# Design review: a helical minibinder against a Hyphomicrobiales integron protein

The target is a protein from Hyphomicrobiales annotated as an integron, and the chain shown may be just one domain of it.

Target sequence: MTVMGSMQVRKLSAVLTAIAVISAATTSWSQKPGRRPQVPVVIEADPDTDACGGNGVVEGLDPLGDGFLAVRSGPGPKHAEIDRLYNSEEVYFCTVMGKWFGVVYSNQRQHCNVTAPWISTQPYTWPCKSGWVHQKWVRLYAG

The site combines a largely nonpolar strand surface with neighbouring loops, one of them rich in acidic residues. The binder, a 77-residue helical minibinder, meets it mainly through helix 1.

Starting binder: QTREERLRRAQALKLVYGAKAERMEKRMERAGNEELYRRAKAIVEEMREAFRRIDADTYEEKRRELLEVSKEFEASQ

Computed backbone of the complex, before any changes:
Amino acid sequence: MTVMGSMQVRKLSAVLTAIAVISAATTSWSQKPGRRPQVPVVIEADPDTDACGGNGVVEGLDPLGDGFLAVRSGPGPKHAEIDRLYNSEEVYFCTVMGKWFGVVYSNQRQHCNVTAPWISTQPYTWPCKSGWVHQKWVRLYAG
Amino acid sequence: QTREERLRRAQALKLVYGAKAERMEKRMERAGNEELYRRAKAIVEEMREAFRRIDADTYEEKRRELLEVSKEFEASQ
């Protein structure tokens, strides 16, 4: 994807020799190609079930109000907003923590690879987006 | 929480974890680990009952208990 934060990356790579060494050793530009939640959406492995067990649709947002559902970096209102979803957008439900759903979603209708089993438990990182949404604005879409 | 909100949360929990719980129980049965199977079966039954009464808190708690049994099962392989 886009190496978007790169506009000023030249300063980062040129600023200090110590930082350049750290950058070469620790950071991969692909480590966060899009916004990833700080609290990962962890996909539980199960050889017999899909990685994410359900589907949902965003609904109930006031069309005259803000009109969006915050996607947050973790399961709670104090976690930073990392994305926004709107009425009629669809998500996969992959985990639940209290009133917060760990979801996987795409704005380009690409396959997210969560409708088949995963063999190891791990964070969702690619190719779709992931994050945490409040349950109030997401309805299970009958499958 | 309103009843509608509790129902939505319970439905989400069941959708995300329900089949996984049943499969975990089945794997323990197939492996012949009678103690872990019996514990898992009881927990899954409690999850089903919690869902029927729209008790999302109990469902989520029992799901976590099942995960601990699953960890014991994997360690015993």
């Amino acid at each position: 994807m886009t190496v978007m934060g790169s506009m000023q990356v030249r300063k980062l790579s040129a600023v200090l020799t110590a930082i350049a060494v750290i950058s070469a050793a620790t950071t991969s530009w692909s480590q966060k190609p899009g916004r990833r939640p700080q609290v990962p959406v962890v996909i539980e492995a199960d050889p017999d079930t899909d990685a994410c067990g359900g589907n949902g649709v965003v609904e109930g947002l006031d069309p005259l109000g803000d009109g969006f559902l915050a996607v947050r970096s973790g399961p709670g209102p104090k976690h930073a907003e990392i994305d926004r979803l709107y009425n009629s957008e669809e998500v996969y439900f992959c985990t639940v923590m209290g009133k917060w759903f760990g979801v996987v979603y795409s704005n380009q209708r690409q396959h997210c690879n969560v409708t088949a089993p995963w063999i190891s438990t791990q964070p969702y990182t690619w190719p779709c987006k992931s994050g945490w949404v409040h349950q109030k604005w997401v309805r299970l879409y009958a499958g | 929480q309103t009843r509608e909100e509790r129902l939505r949360r319970a439905q989400a929990l069941k959708l995300v974890y329900g089949a996984k719980a049943e499969r975990m129980e089945k794997r323990m049965e197939r492996a012949g680990n009678e103690e872990l199977y019996r514990r898992a079966k009881a927990i899954v039954e409690e999850m089903r009952e919690a869902f029927r009464r729209i008790d999302a808190d109990t469902y989520e708690e029992k799901r976590r208990e099942l995960l601990e049994v699953s960890k014991e099962f994997e360690a015993s392989q």

All structures here are modelled, and every effect on binding is a computed prediction with no experiment behind it. Each mutant is compared with the working design, the best one so far. Swaps are always in the binder.

## The acidic loop

The first mutant is K20→V. The lysine hydrogen-bonds to the target's T49 and to the backbone of E44 and D50, and lies against D46 and T49. This mutant scores below the starting design. Valine keeps only a contact with D46, and the binder's R27 loses its salt bridge to D48. A short nonpolar side chain probably cannot replace an amino group that reaches into the loop's oxygens.

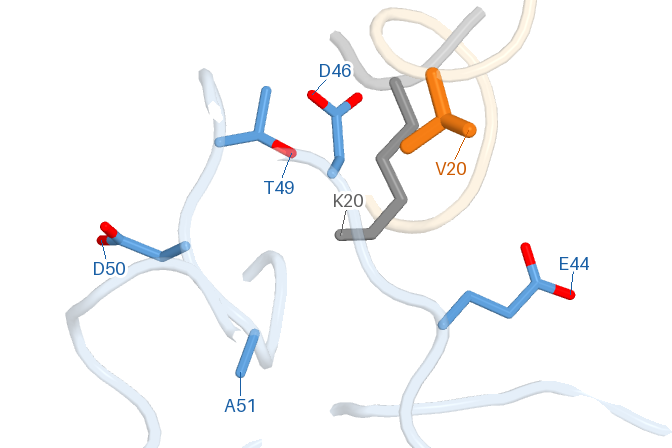
K20→V beside target E44, D46, T49, D50 and A51, with the old side chain gray, the new one orange and target residues blue. Only one of the repeated predictions is pictured each time, with dashes for its possible hydrogen bonds; a bond that most other predictions lack is treated as absent in the text.

K20→E reverses the charge of the same loop-binding lysine. It scores far below the starting design, and the model finds no reliable placement for the binder. Glutamate cannot donate the lysine's hydrogen bonds and is likely repelled by the target's E44, D46 and D50.

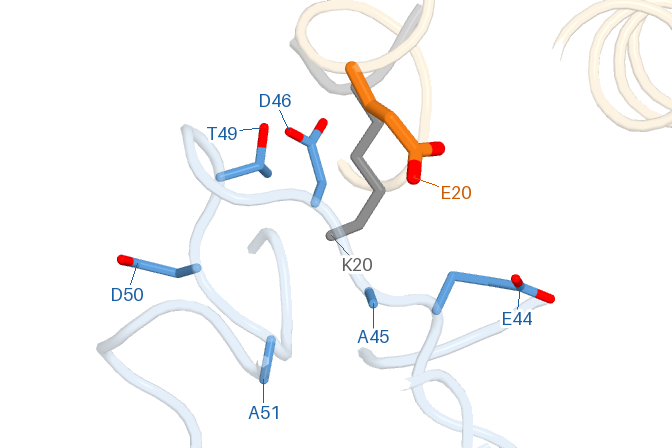
K20→E with the target loop from E44 to A51.

## The strand surface and its rim

Q1→R and L13→D come together. The glutamine rests against the target's K99, and the leucine against V96. The pair scores far below the starting design, with no dependable docked arrangement. A carboxylate against valine is a plausible cost, as is arginine beside lysine, but the two cannot be separated.

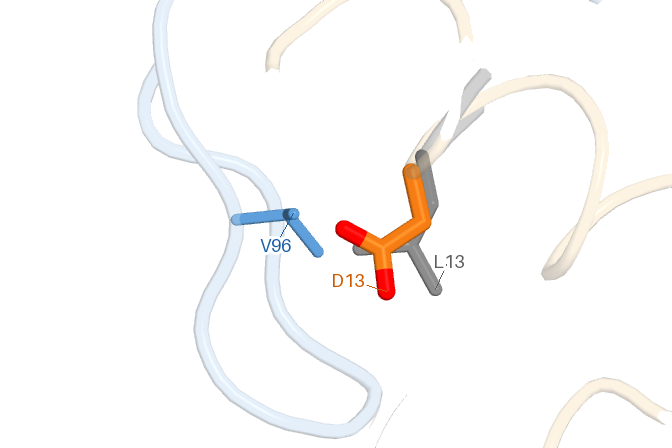
L13→D next to target V96.

Q11→G removes a side chain that only grazes the target's L140. The mutant scores far above the starting design and becomes the working design. Glycine is just as marginal to L140, while the binder's K20 gains a contact with E44. These contacts do not explain so large a gain, though a smaller residue may let the helix settle more comfortably.

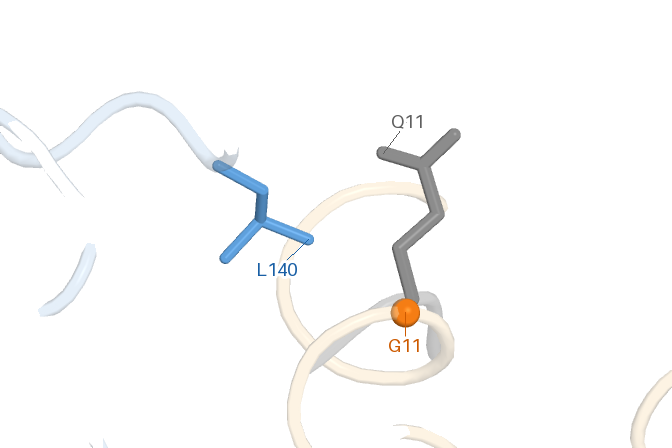
Q11→G near target L140.

R8→E replaces an arginine that, in the working design, lies against the target's F101, Q135 and L140 and hydrogen-bonds to the V138 backbone. The result scores far below that design. Glutamate merely brushes Q135, V138 and R139, and the backbone of binder R9 loses its hydrogen bond to Q135. Arginine probably suits this rim because it offers both a long packing surface and a hydrogen-bond donor.

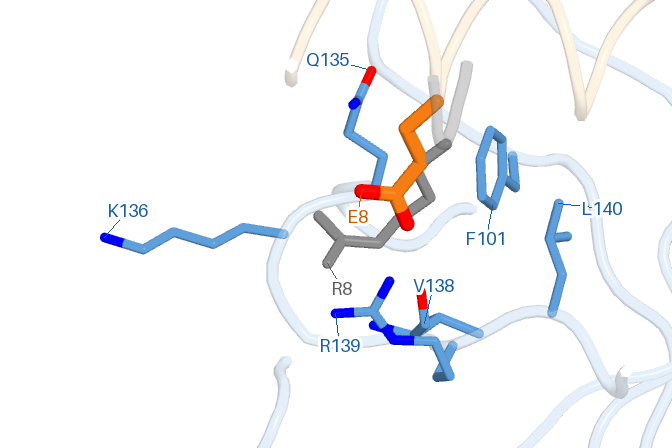
R8→E among target F101, Q135, K136, V138, R139 and L140.

## Between the aspartates and the strand edge

R23→N shortens a residue that leans on the target's D48. This mutant scores above the working design and takes its place, so G11 and N23 go forward. Asparagine sits against D46 and hydrogen-bonds to it. The binder's K20 shifts too, trading its bonds to T49 and the D50 backbone for one to the A51 backbone. A well-placed neutral donor seems more useful here than a positive charge that forms no salt bridge.

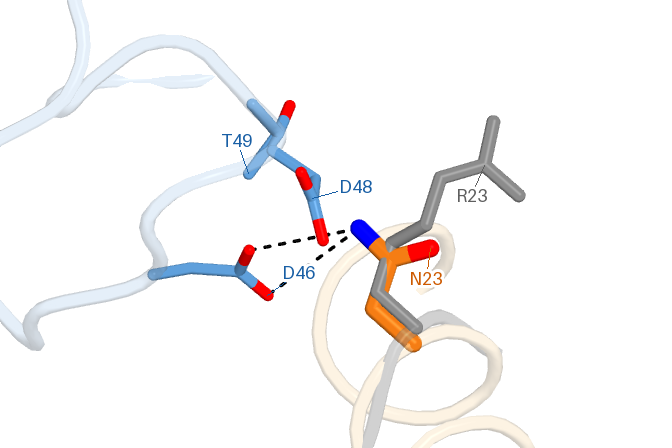
R23→N facing target D46, D48 and T49.

The next mutant combines L13→Y, at the contact with target V96, and R27→K, at a salt bridge with target D46. It scores below the working design. Tyrosine still covers V96 and adds a hydrogen bond to the G98 backbone, but binder E60 loses its own bond there, and K27 makes no lasting contact. Either the shorter reach of lysine or crowding by tyrosine could be responsible.

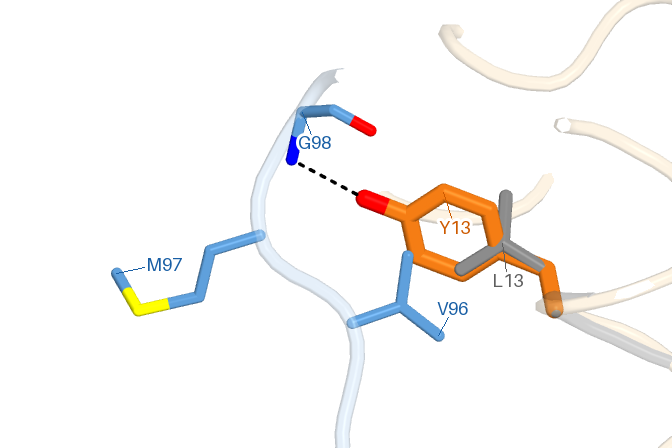
L13→Y beside target V96, M97 and G98.

M24→P changes a helix 1 residue that has only a glancing contact with the target's E44. It scores far below the working design and cannot be docked with confidence. With so little direct contact to lose, the likely cause is proline distorting the helix that presents binder K20, N23 and R27.

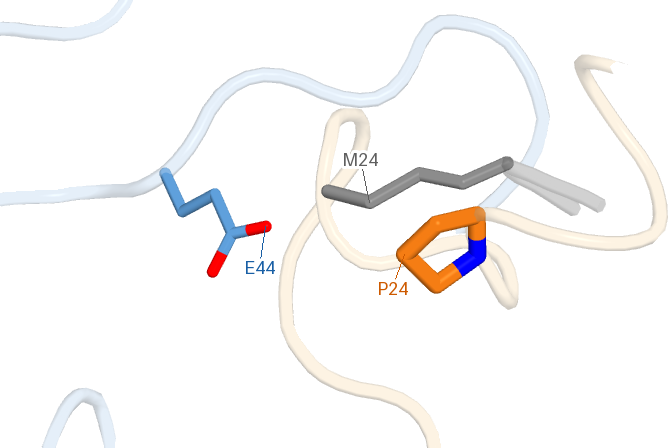
M24→P near target E44, laid onto the earlier design's pose.

R9→N and Y17→L are made together. The arginine lies against the target's G98 and hydrogen-bonds to its backbone, while its own backbone bonds to Q135. The tyrosine hydrogen-bonds to T95 and the V96 backbone. The double mutant scores far below the working design, and its position on the target is uncertain. Asparagine has less reach and leucine has no hydroxyl, so either swap could matter.

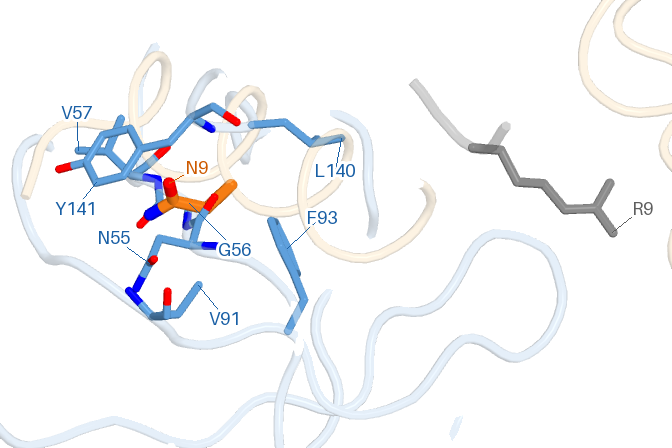
R9→N laid onto the earlier design's pose, with target N55, G56, V57, V91, F93, L140 and Y141.

## Along the face of helix 1

L15→N puts an amide where leucine nestles against the target's G54 and L140. It scores far below the working design, and no convincing complex emerges. This patch probably offers the amide little to make up for the water it must shed, and asparagine is also a poor helix former.

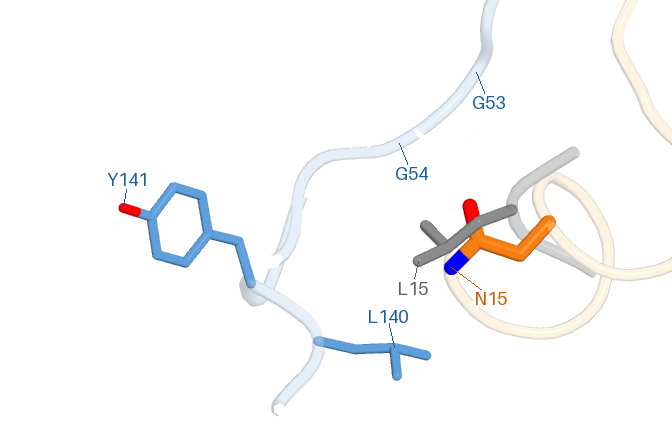
L15→N laid onto the earlier design's pose, with target G53, G54, L140 and Y141.

A19→P is paired with N23→R. The alanine only skims the target's D46 and T49, while the asparagine hydrogen-bonds to D46. This mutant scores below the working design. Proline hardly meets T49, and arginine rests on D48 and T49 without the D46 bond. The earlier comparison at position 23 suggests that restoring arginine accounts for at least part of the drop, leaving proline's share unknown.

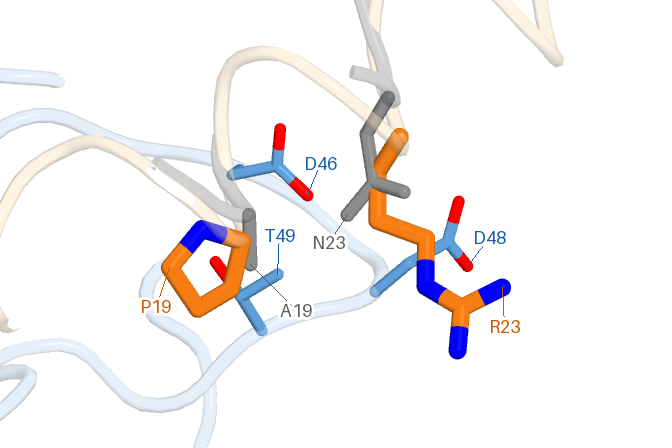
N23→R and A19→P with target D46, D48 and T49.

Y17→F deletes just the hydroxyl from the tyrosine that bonds to the target's T95 and V96 backbone. The mutant scores far below the working design. Phenylalanine makes only faint contact with E44, T95 and V96. Farther along the helix, binder K20 loses its bond to A51 and R27 its salt bridge to D46. The hydroxyl appears to hold the helix in register, which the ring alone cannot do.

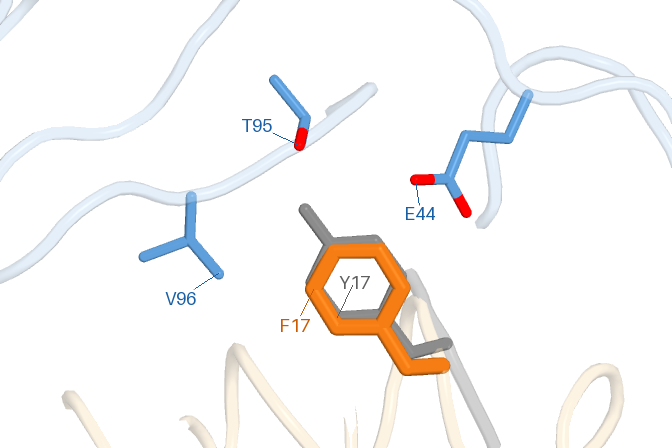
Y17→F beside target E44, T95 and V96.

A19→N enlarges the alanine at the fringe of the target's D46 and T49. It scores about level with the working design, which is kept. Asparagine is equally peripheral to both residues, suggesting that this position has room for a small polar group but gains nothing from it.

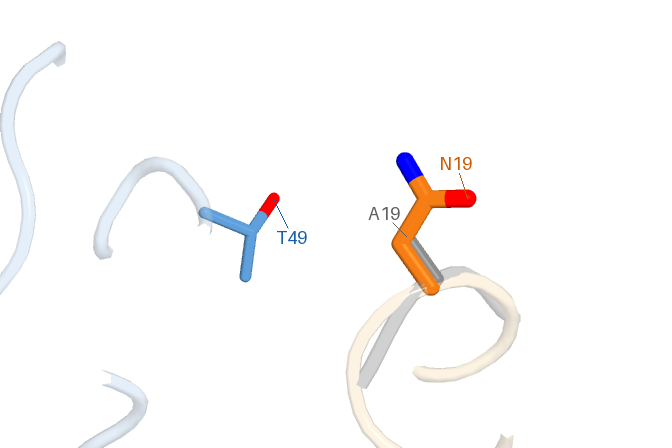
A19→N near target T49.

## The loops flanking the strands

E5→D accompanies K20→L. The glutamate scarcely reaches the target's Q135, whereas the lysine now bonds to the backbone of E44 and A51 and lies against E44, D46 and T49. Together the swaps score far below the working design and yield no trustworthy pose. The earlier lysine swaps make the lost amino group the likelier cause, although E5→D is not tested alone.

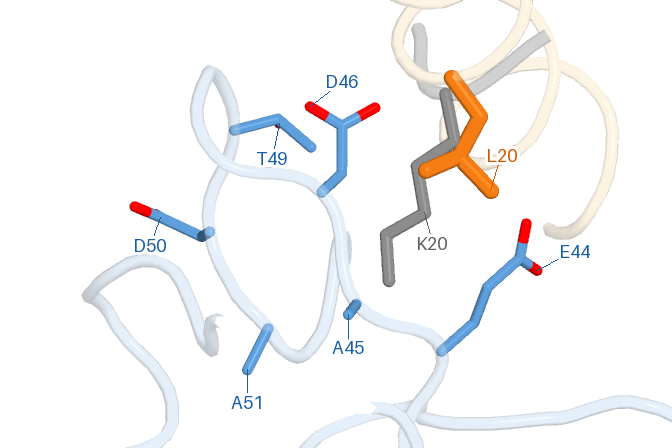
K20→L laid onto the earlier design's pose, with the target loop from E44 to A51.

R9→N is now made alone, replacing the arginine that contacts the target's G98 and Q135. It scores far below the working design. Asparagine only brushes V96, G98 and Q135, and the binder's K20 and N23 lose their bonds to A51 and D46. The swap is thus costly even with Y17 intact, probably because asparagine is too short to reach the G98 backbone.

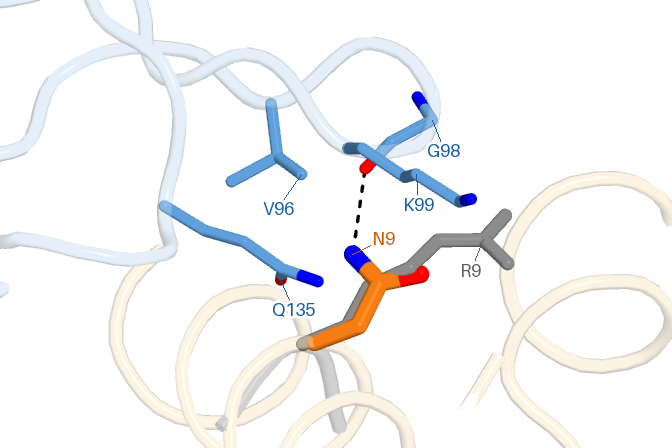
R9→N among target V96, G98, K99 and Q135.

K20→A trims to a methyl group the lysine that bonds to the target's E44 and A51 backbone. This scores far below the working design, with no settled binding arrangement. Alanine favors helices and is unlikely to clash, so the result points to the loss of lysine's own interactions. Valine, glutamate, leucine and alanine all lack its long, positively charged donor.

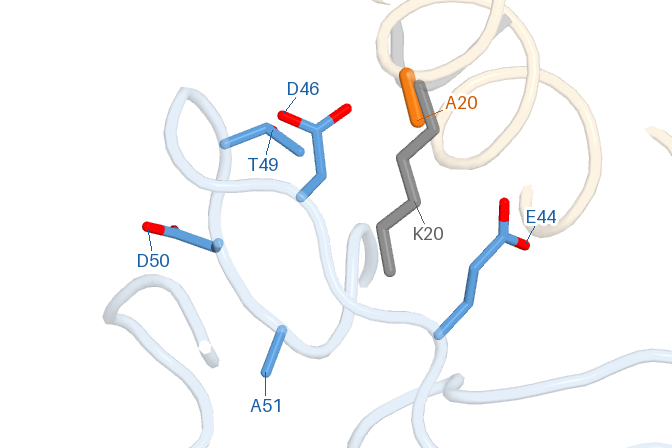
K20→A laid onto the earlier design's pose, with target E44, D46, T49, D50 and A51.

E60→N alters a helix 3 residue that hydrogen-bonds to the target's G98 backbone. The mutant scores far below the working design, and the model cannot place it reliably. Shorter, uncharged asparagine may fail to reach that backbone or may unsettle the binder's own fold. The contacts alone do not distinguish these explanations.

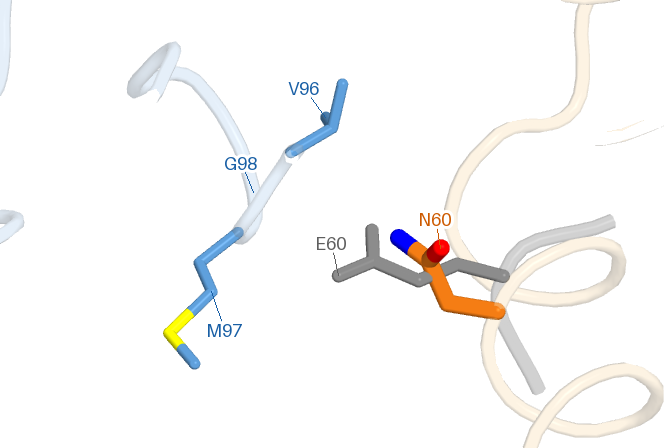
E60→N laid onto the earlier design's pose, with target V96, M97 and G98.

L15→A and R27→Y are combined. The leucine touches the target's G54 and L140, and the arginine forms a salt bridge with D46. The mutant scores above the working design, and both swaps are kept. Alanine retains the L140 contact, while tyrosine lies across D46, P47 and D48 and hydrogen-bonds to both aspartates. Binder Y17 also gains packing against V96. The broad tyrosine contact is a plausible source of the gain, but neither swap is isolated. Alanine's acceptance suggests that asparagine's problem at position 15 is polarity or helix preference rather than size.

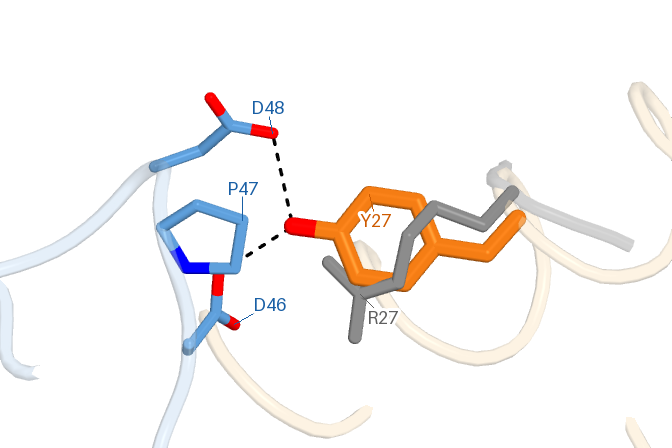
R27→Y against target D46, P47 and D48.

## What the target asks of a binder

The best design carries Q11→G, L15→A, R23→N and R27→Y. It scores far above the starting design, and its interface is predicted with confidence.

Final binder: QTREERLRRAGALKAVYGAKAENMEKYMERAGNEELYRRAKAIVEEMREAFRRIDADTYEEKRRELLEVSKEFEASQ

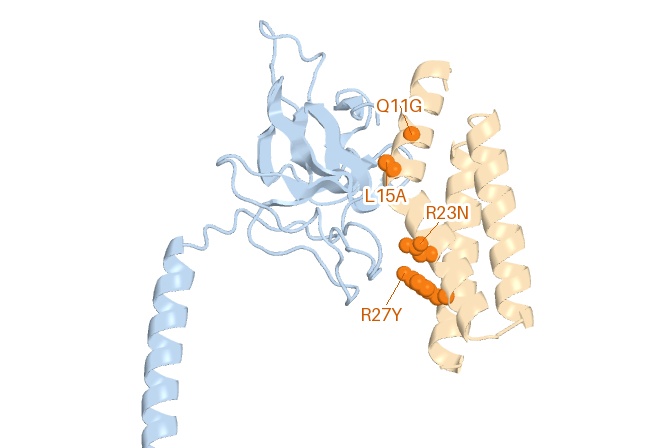
The final complex, with the target pale blue, the binder pale orange and the side chains that differ from the start as orange spheres.

The predictions favor a helix with a nonpolar centre held in place by precise hydrogen bonds. Binder A12, L13, A15 and V16 cover the target's F101, V96, L140 and F93, though A12 and V16 are untested. Around them, the models prefer arginine at position 8 for the V138 backbone, arginine at 9 and glutamate at 60 for the G98 backbone, and tyrosine with its hydroxyl at 17 for T95 and V96. Glycine is favored over glutamine at 11, for reasons that remain unclear.

At the target's acidic loop, the predictions favor lysine at binder position 20, supported by an untested salt bridge from binder R63 to E44. Positive charge is not needed everywhere along this loop: the neutral donors N23 and Y27 engage its aspartates in the best design. The models argue against acidic residues at 8 and 20, nonpolar replacements for K20, shortening R9 or E60, losing the Y17 hydroxyl, a polar amide at 15 and proline at 24.